# Fitting a two-helix minibinder to a YadA-like protein

A phenylalanine that follows a pair of glycines on a β-strand was the most distinctive residue of this site. The target was a YadA-like family protein from Burkholderiaceae, possibly just one domain of it. All structures and binding outcomes here were computed; none were measured.

Target sequence: MGSTASGSNSTAIGTGSNDGGRSNVVAVGSAESARQVVNVAAGTQGTDAVNVNQLNAVSNQFTQSLNTVNNQLTQMQQQIQQTDSMAREGIAATAAMASIPHMDRDSNFAMGVGTATFQGQKAMAVGVQARVTENLKATLNGGFAGSQRVVGAGMLYQWK

Starting binder: SEERRRLLILELARAAGRLIAEVFEIAEESDEDGDEDEDEVFDRVLRKFLEGAEEFERILRRYN

Co-folded model of the target and the binder:
């Protein structure tokens, strides 16, 4: 075998192989003409060589994990968009309920309708108000925007 | 007559609940249709509201 290992504690394997003067190496080929090492069994110990099959297995595992993460990110983005739409619809519906005019002081019963828009969502609401006693008013309202429905009730006690 | 006022308030509350349910039905039908514009939905809600006001008035007359 025409090989040269000039470094201390080094070995050169194969015709035309040399260690480039490096110590403590096993050289396979040269800087100008690298050689493959074939028929390498899968490594099992921490200082063993690994083969291409082992590297491909790790690469495939990473690729599958990345695909899973990407799918989860897409699903999360869709959930965020859905939550955003539901929030805008709920706010618009509540604003419509809040826009219903208040009953006058000398009235005992009233009905109203309200409308509102918020962040591109339009809402409508209906409601009723009743003077239960001289000191007590009650309200019951319902509003909607898109797929959201809101119901509210309230009571007000007041003194003179 | 205090018992009559309590019955009146209860009947009006039930009418309000029916009106709210009917308005939500309009909203549900609009979602399924997809072609009805927002002005047409508003008109349907307003008409239903006015029908509710007539019911409200009938209830008030019964207890007057």
């Amino acid at each position: 075998m025409g090989s040269t290992a000039s470094g201390s504690n080094s070995t050169a394997i194969g015709t035309g192989s040399n260690d480039g003067g490096r110590s403590n190496v096993v050289a396979v080929g040269s800087a100008e003409s690298a050689r493959q090492v074939v028929n390498v069994a899968a490594g099992t110990q921490g200082t063993d060589a690994v083969n291409v099959n082992q590297l491909n297995a790790v690469s495939n595992q990473f690729t599958q994990s990345l695909n899973t993460v990407n799918n989860q990110l897409t699903q999360m983005q869709q959930q965020i968009q859905q939550t955003d739409s539901m929030a805008r619809e709920g706010i618009a519906a509540t604003a419509a309920m809040a826009s219903i005019p208040h009953m006058d002081r000398d009235s005992n019963f009233a009905m109203g309708v309200g409308t509102a828009t918020f962040q591109g969502q339009k809402a409508m609401a209906v409601g009723v108000q009743a003077r239960v006693t001289e000191n007590l008013k009650a309200t019951l309202n319902g509003g909607f925007a898109g797929s959201q429905r809101v119901v509210g009730a309230g009571m007000l006690y007041q003194w003179k | 007559s205090e018992e009559r006022r309590r019955l009146l308030i209860l009947e009006l509350a039930r009418a309000a609940g029916r009106l709210i349910a009917e308005v939500f039905e309009i909203a549900e039908e609009s979602d399924e249709d997809g072609d009805e514009d927002e002005d047409e939905v508003f008109d349907r809600v307003l008409r239903k509201f006015l029908e509710g006001a007539e019911e409200f008035e009938r209830i008030l007359r019964r207890y007057n």

The 64-residue starting binder had no reliable predicted pose. Each candidate was made from the best design so far, the current lead, and compared with it. Substitutions always refer to the binder.

## 1. R5H/F24N

Binder Arg5 and Phe24, both in helix 1, had no assignable contacts. Our model suggested that R5H/F24N hindered recognition of the target. The pose remained uncertain, so no structural reason could be given, and the starting design stayed.

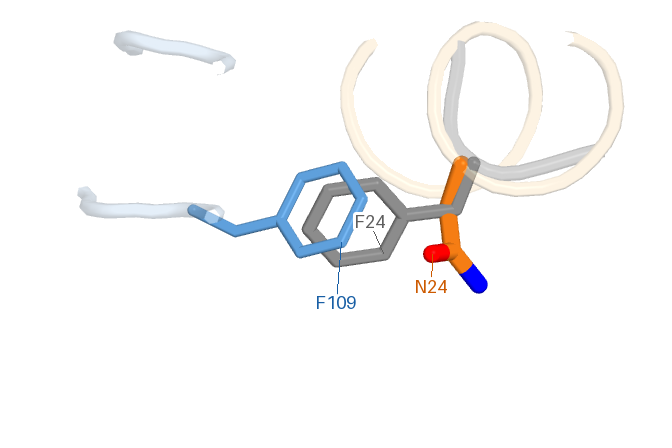
F24N near target Phe109, with the old binder laid onto the new pose; in close-ups the old side chain is gray, the new one orange and target residues blue. Dashes in these pictures mark polar contacts in a single prediction; some don't hold up in repeat predictions, and the text doesn't count them.

## 2. F24V/E38D

This candidate changed Phe24 again, along with Glu38 in helix 2, neither with known partners. The pair weakened predicted binding and was dropped. Again, there was no dependable pose to interpret.

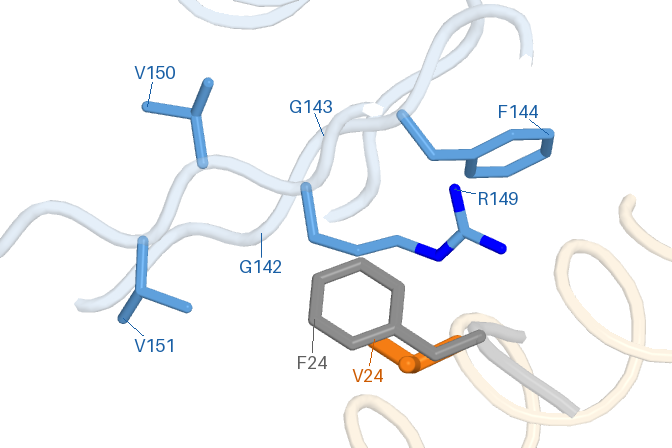
F24V with target Gly142 to Phe144 and Arg149 to Val151.

## 3. F24Q

Here Phe24, its contacts still unknown, was replaced alone. From what the model said, F24Q likely diminished binding, and it was discarded. The pose was unresolved, but all three losses had removed this ring, hinting that it mattered.

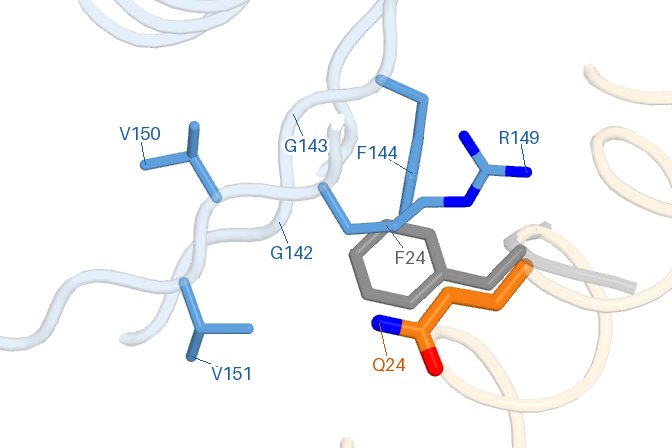
F24Q with target Gly142 to Phe144 and Arg149 to Val151.

## 4. E28D

Binder Glu28, in helix 1, likewise had no established partner. After E28D, the binder was predicted to hold the target far more tightly, and it became the current lead.

A credible pose emerged, with Asp28 forming a salt bridge to target Arg149. Aspartate keeps the charge on a side chain one methylene shorter, which may have placed the carboxylate better with less flexibility to lose.

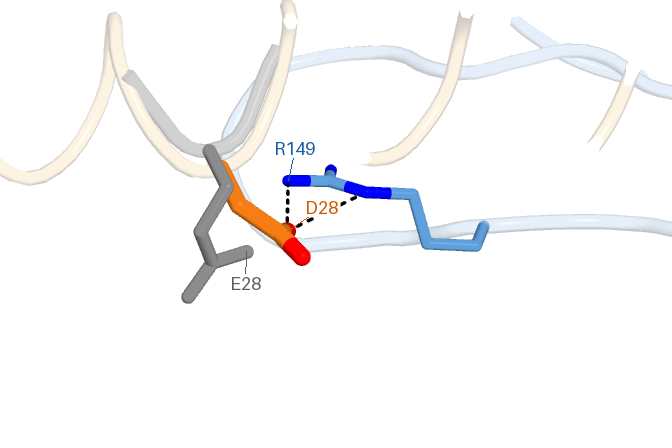
E28D with target Arg149.

## 5. D31E/A53R

Binder Asp31 in helix 1 formed a salt bridge with target Arg149, while Ala53 in helix 2 rested against target Met111. D31E/A53R appeared beneficial to predicted binding, and both substitutions were carried forward.

Glu31 kept the bridge, lay against the target's loop at Gly146 and Ser147, and hydrogen-bonded to the Ser147 backbone. Arg53 still touched Met111. Glutamate's extra reach was a plausible explanation, but neither substitution was tested alone.

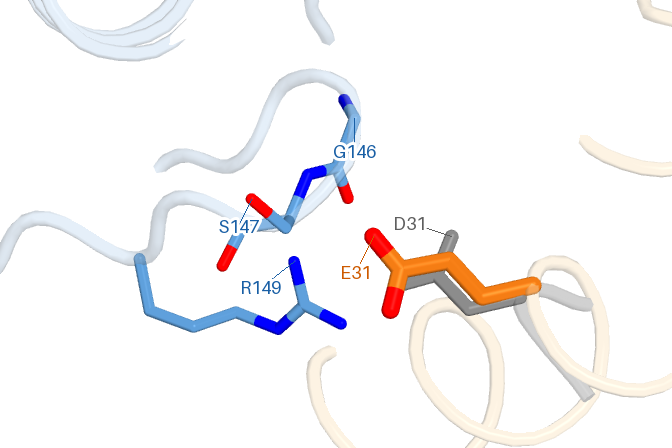
D31E with target Gly146, Ser147 and Arg149.

## 6. R5H

Binder Arg5 hydrogen-bonded to the backbone of target Arg131 and Val132. Our model suggested that R5H did not appreciably affect recognition, so the current lead stood. His5 kept only the bond to Val132, implying that the one to Arg131 contributed little.

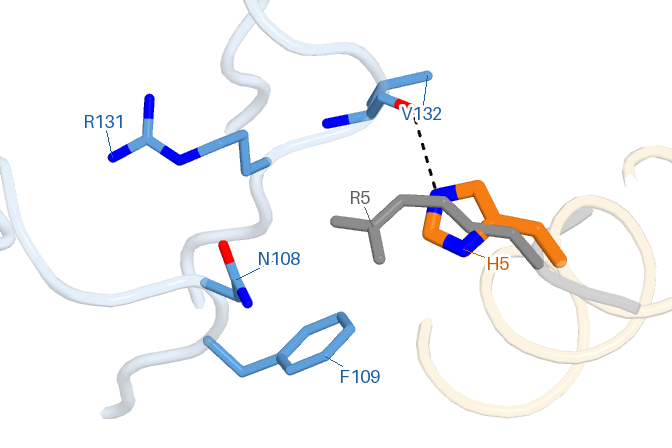
R5H with target Asn108, Phe109, Arg131 and Val132.

## 7. E38I

Binder Glu38 lay against target Lys122. E38I left predicted binding essentially as it was and was not adopted. Ile38 also touched Lys122, and binder Phe42 gained contacts with target Lys122, Ala123 and Phe144. Lysine's hydrocarbon stem can pack against either residue, so the charge at 38 seemed dispensable.

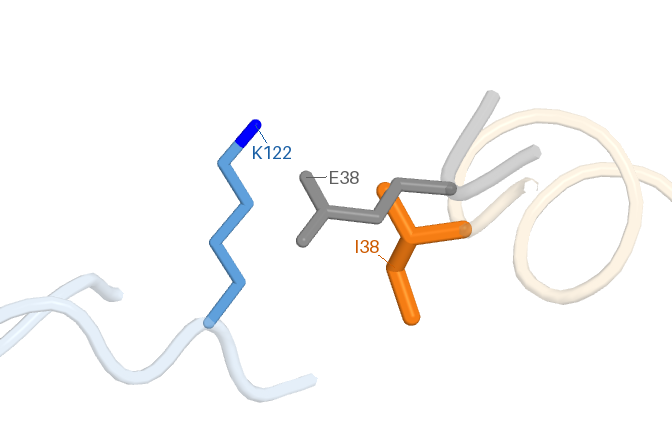
E38I with target Lys122.

## 8. F24N/V41I

Binder Phe24 covered target Gly142, Gly143, Phe144, Arg149 and Val151, while Val41 in helix 2 touched target Met124 and Phe144. From what the model said, F24N/V41I likely diminished binding severely, and it was rejected.

Asn24 reached only Arg149, Ile41 kept only Phe144, and binder Ile20 lost target Leu140. Glycines leave a strand's backbone exposed, a good surface for a flat ring that a small amide cannot cover. That inference fitted the earlier Asn, Val and Gln results, though V41I may have shared the blame.

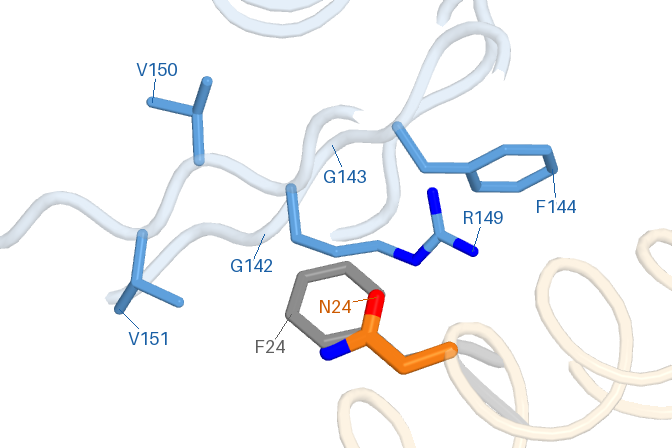
F24N with target Gly142 to Phe144 and Arg149 to Val151.

## 9. L10A/F56A

Binder Leu10 in helix 1 had no lasting target contact, whereas Phe56 in helix 2 touched target Met111 and Val128. After L10A/F56A, the binder was expected to hold on about as tightly as the current lead, which was retained.

Ala10 stayed clear of the target and Ala56 met target Phe109, which binder Leu8 and Leu60 no longer touched. This end of the interface apparently tolerated some rearrangement.

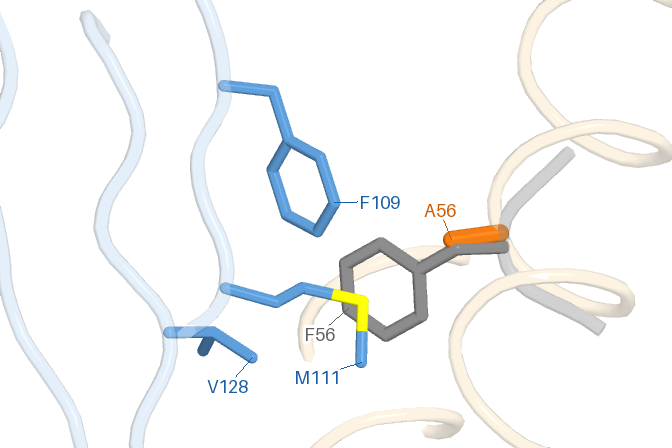
F56A with target Phe109, Met111 and Val128.

## 10. R5Q

This candidate revisited Arg5 and its hydrogen bonds to the backbone of target Arg131 and Val132. R5Q appeared inconsequential for predicted binding and was set aside. Like histidine, glutamine kept the Val132 bond, suggesting that positive charge was unnecessary here.

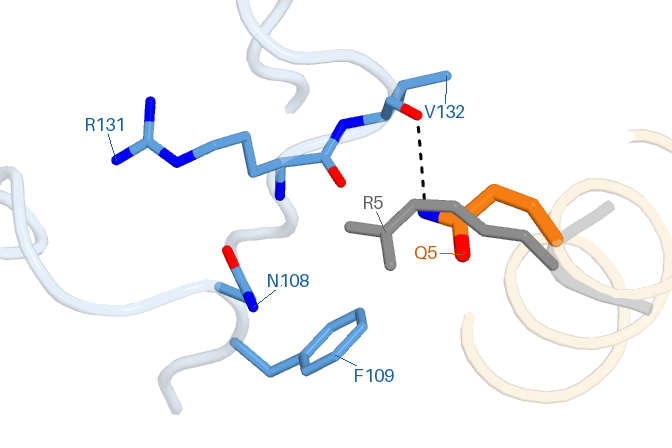
R5Q with target Asn108, Phe109, Arg131 and Val132.

## 11. A27M

Binder Ala27 in helix 1 sat against target Phe144. Our model suggested that A27M greatly hindered recognition, so alanine stayed.

Met27 touched both Phe144 and Arg149, but binder Leu8, Leu19 and Val41 lost target Phe109, Val126 and Phe144, respectively. The longer side chain probably acted as a wedge where the helix needed to lie close.

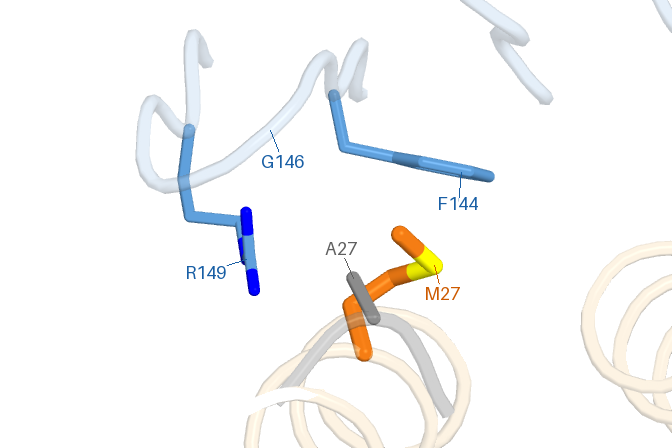
A27M with target Phe144, Gly146 and Arg149.

## 12. L8W/F49Q

Binder Leu8 in helix 1 touched target Phe109, and Phe49 in helix 2 lay across target Met111, Gly112 and Val126. L8W/F49Q weakened predicted binding and was not kept.

Trp8 only grazed target Arg131. Gln49 still met Met111 and Gly112, hydrogen-bonding to the latter's backbone, but missed Val126. Binder Leu19 also lost Val126, and Val45 lost target Met124. The new bond probably could not repay the lost nonpolar packing, though either substitution could have been responsible.

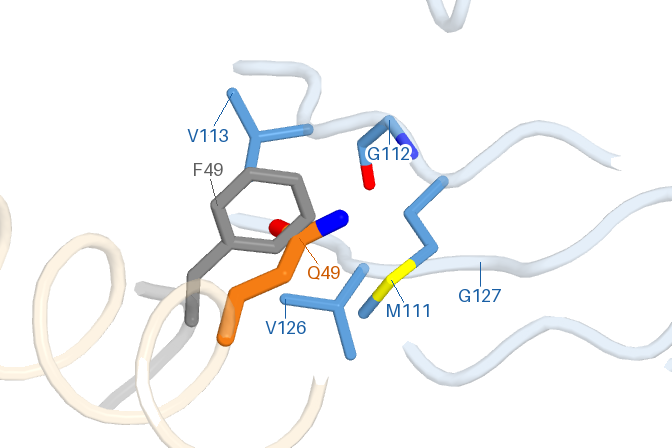
F49Q with target Met111, Gly112, Val113, Val126 and Gly127.

## 13. F49W/R53I

Phe49, on target Met111, Gly112 and Val126, was changed together with Arg53, which touched Met111. From what the model said, F49W/R53I likely diminished binding sharply, and the current lead stayed.

Trp49 contacted Met111, Gly112 and Val113, with hydrogen bonds to the backbone of the first two. Ile53 kept Met111, and binder Leu19 gained it. Like glutamine, tryptophan gave up Val126, so phenylalanine may simply have fitted best, although R53I confounded the comparison.

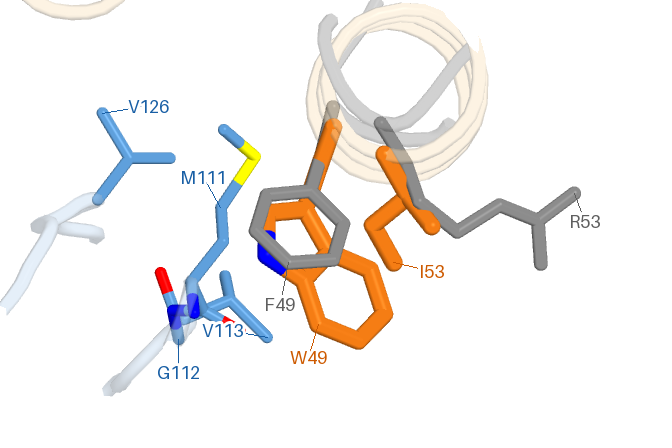
F49W/R53I with target Met111, Gly112, Val113 and Val126.

## 14. S30G

Binder Ser30, late in helix 1, made no persistent contact with the target. After S30G, the binder was predicted to hold on more tightly, and it became the current lead.

Gly30 made no such contact either. However, binder Asp39 gained a salt bridge to target Lys122, and Phe42 settled against Lys122 and Ala123, while Leu8 lost target Phe109 and Leu19 lost Val126. Glycine's flexibility may have let helix 2 reseat, an indirect effect that the contacts could not prove.

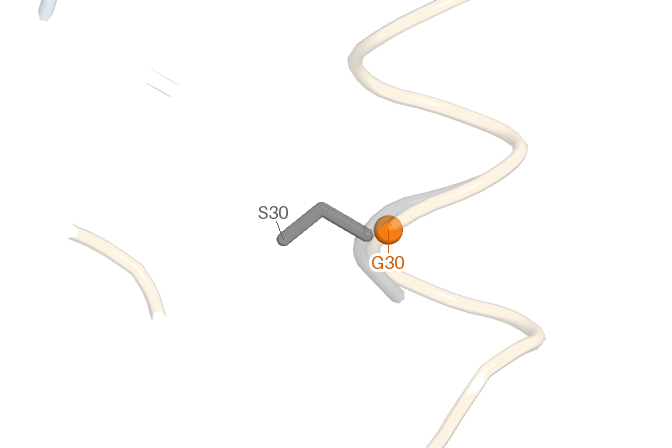
S30G, with no target residue close enough to be drawn.

## 15. F56I

In the current lead, Phe56 touched target Phe109, Met111 and Val128. F56I appeared detrimental to predicted binding and was dropped.

Ile56 lost Val128, although binder Arg5, Leu19 and Leu46 gained contacts with target Val132, Val126 and Val113, respectively. Alanine had also lost Val128, without penalty, so the contacts did not explain this result. Isoleucine's β-branch may have suited the helix poorly, but the alanine had been tested alongside L10A in an earlier lead.

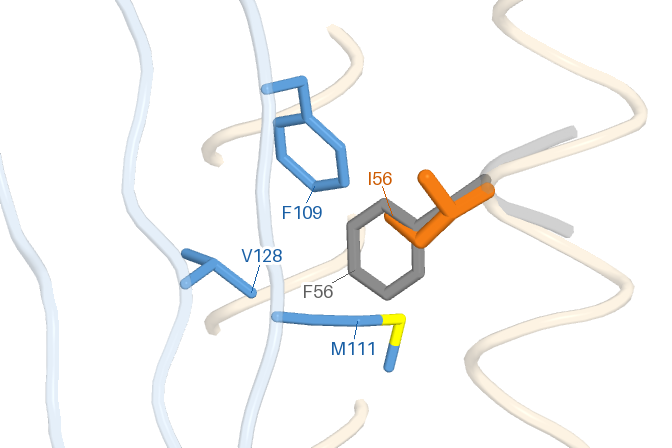
F56I with target Phe109, Met111 and Val128.

## 16. K48R/L60M

In helix 2, Lys48 had no stable target contact and Leu60 touched target Phe109. Our model suggested that K48R/L60M did not noticeably affect recognition, so neither was adopted.

Arg48 stayed off the target and Met60 kept Phe109, as expected of conservative swaps. Binder Arg5, Leu19 and Glu31 regained their interactions with target Val132, Val126 and Arg149, respectively, with no net benefit.

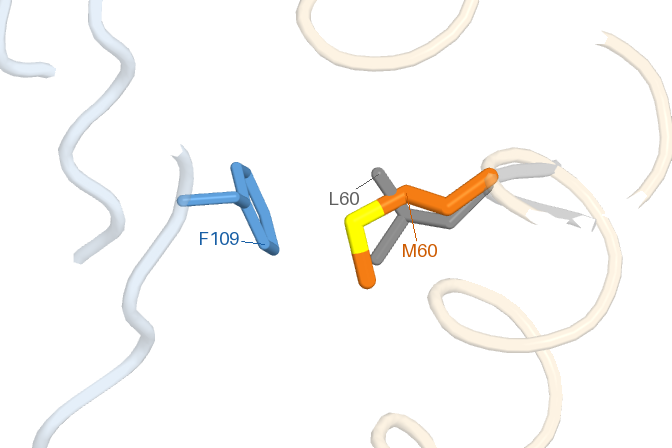
L60M with target Phe109.

## What this target wants from a binder

The best design was candidate 14, carrying E28D/S30G/D31E/A53R. It was predicted to bind far better than the start, with a confidently modelled interface.

Final binder: SEERRRLLILELARAAGRLIAEVFEIADEGEEDGDEDEDEVFDRVLRKFLEGREEFERILRRYN

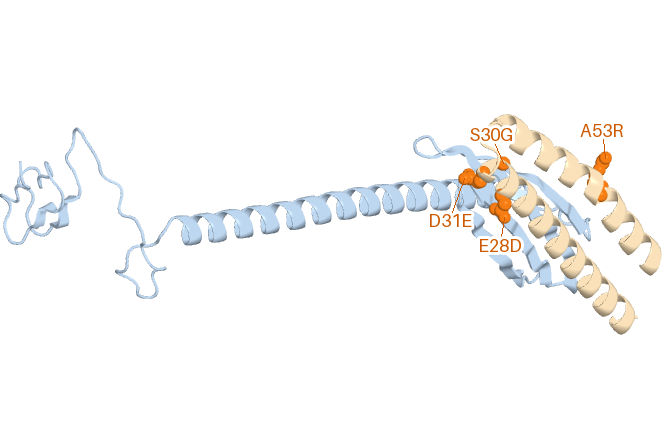
The final complex, with the target pale blue, the binder pale orange and side chains that differ from the start as orange spheres.

The predictions favored nonpolar helix faces lying close against the target's strands. Phenylalanine suited binder position 24, over target Gly142 to Phe144, and position 49, over Met111, Gly112 and Val126. Position 27 favored a small alanine against target Phe144. Binder Ile20, Val23, Phe42, Val45 and Leu46 filled out this core, though they were never varied.

Around that core, the predictions favored acids facing the target's basic residues, above all Asp28 opposite Arg149, with Asp39 opposite Lys122. Glu31 at the target's Gly146–Ser147 loop and Arg53 on Met111 were supported only as a pair, while glycine at 30 seemed to help indirectly. Binder positions 5, 10, 38, 48 and 60 tolerated the substitutions tried.

The predictions argued against bulk at 27, isoleucine at 56, removing the ring at 24 and, less certainly, trading Phe49's nonpolar fit for backbone hydrogen bonds.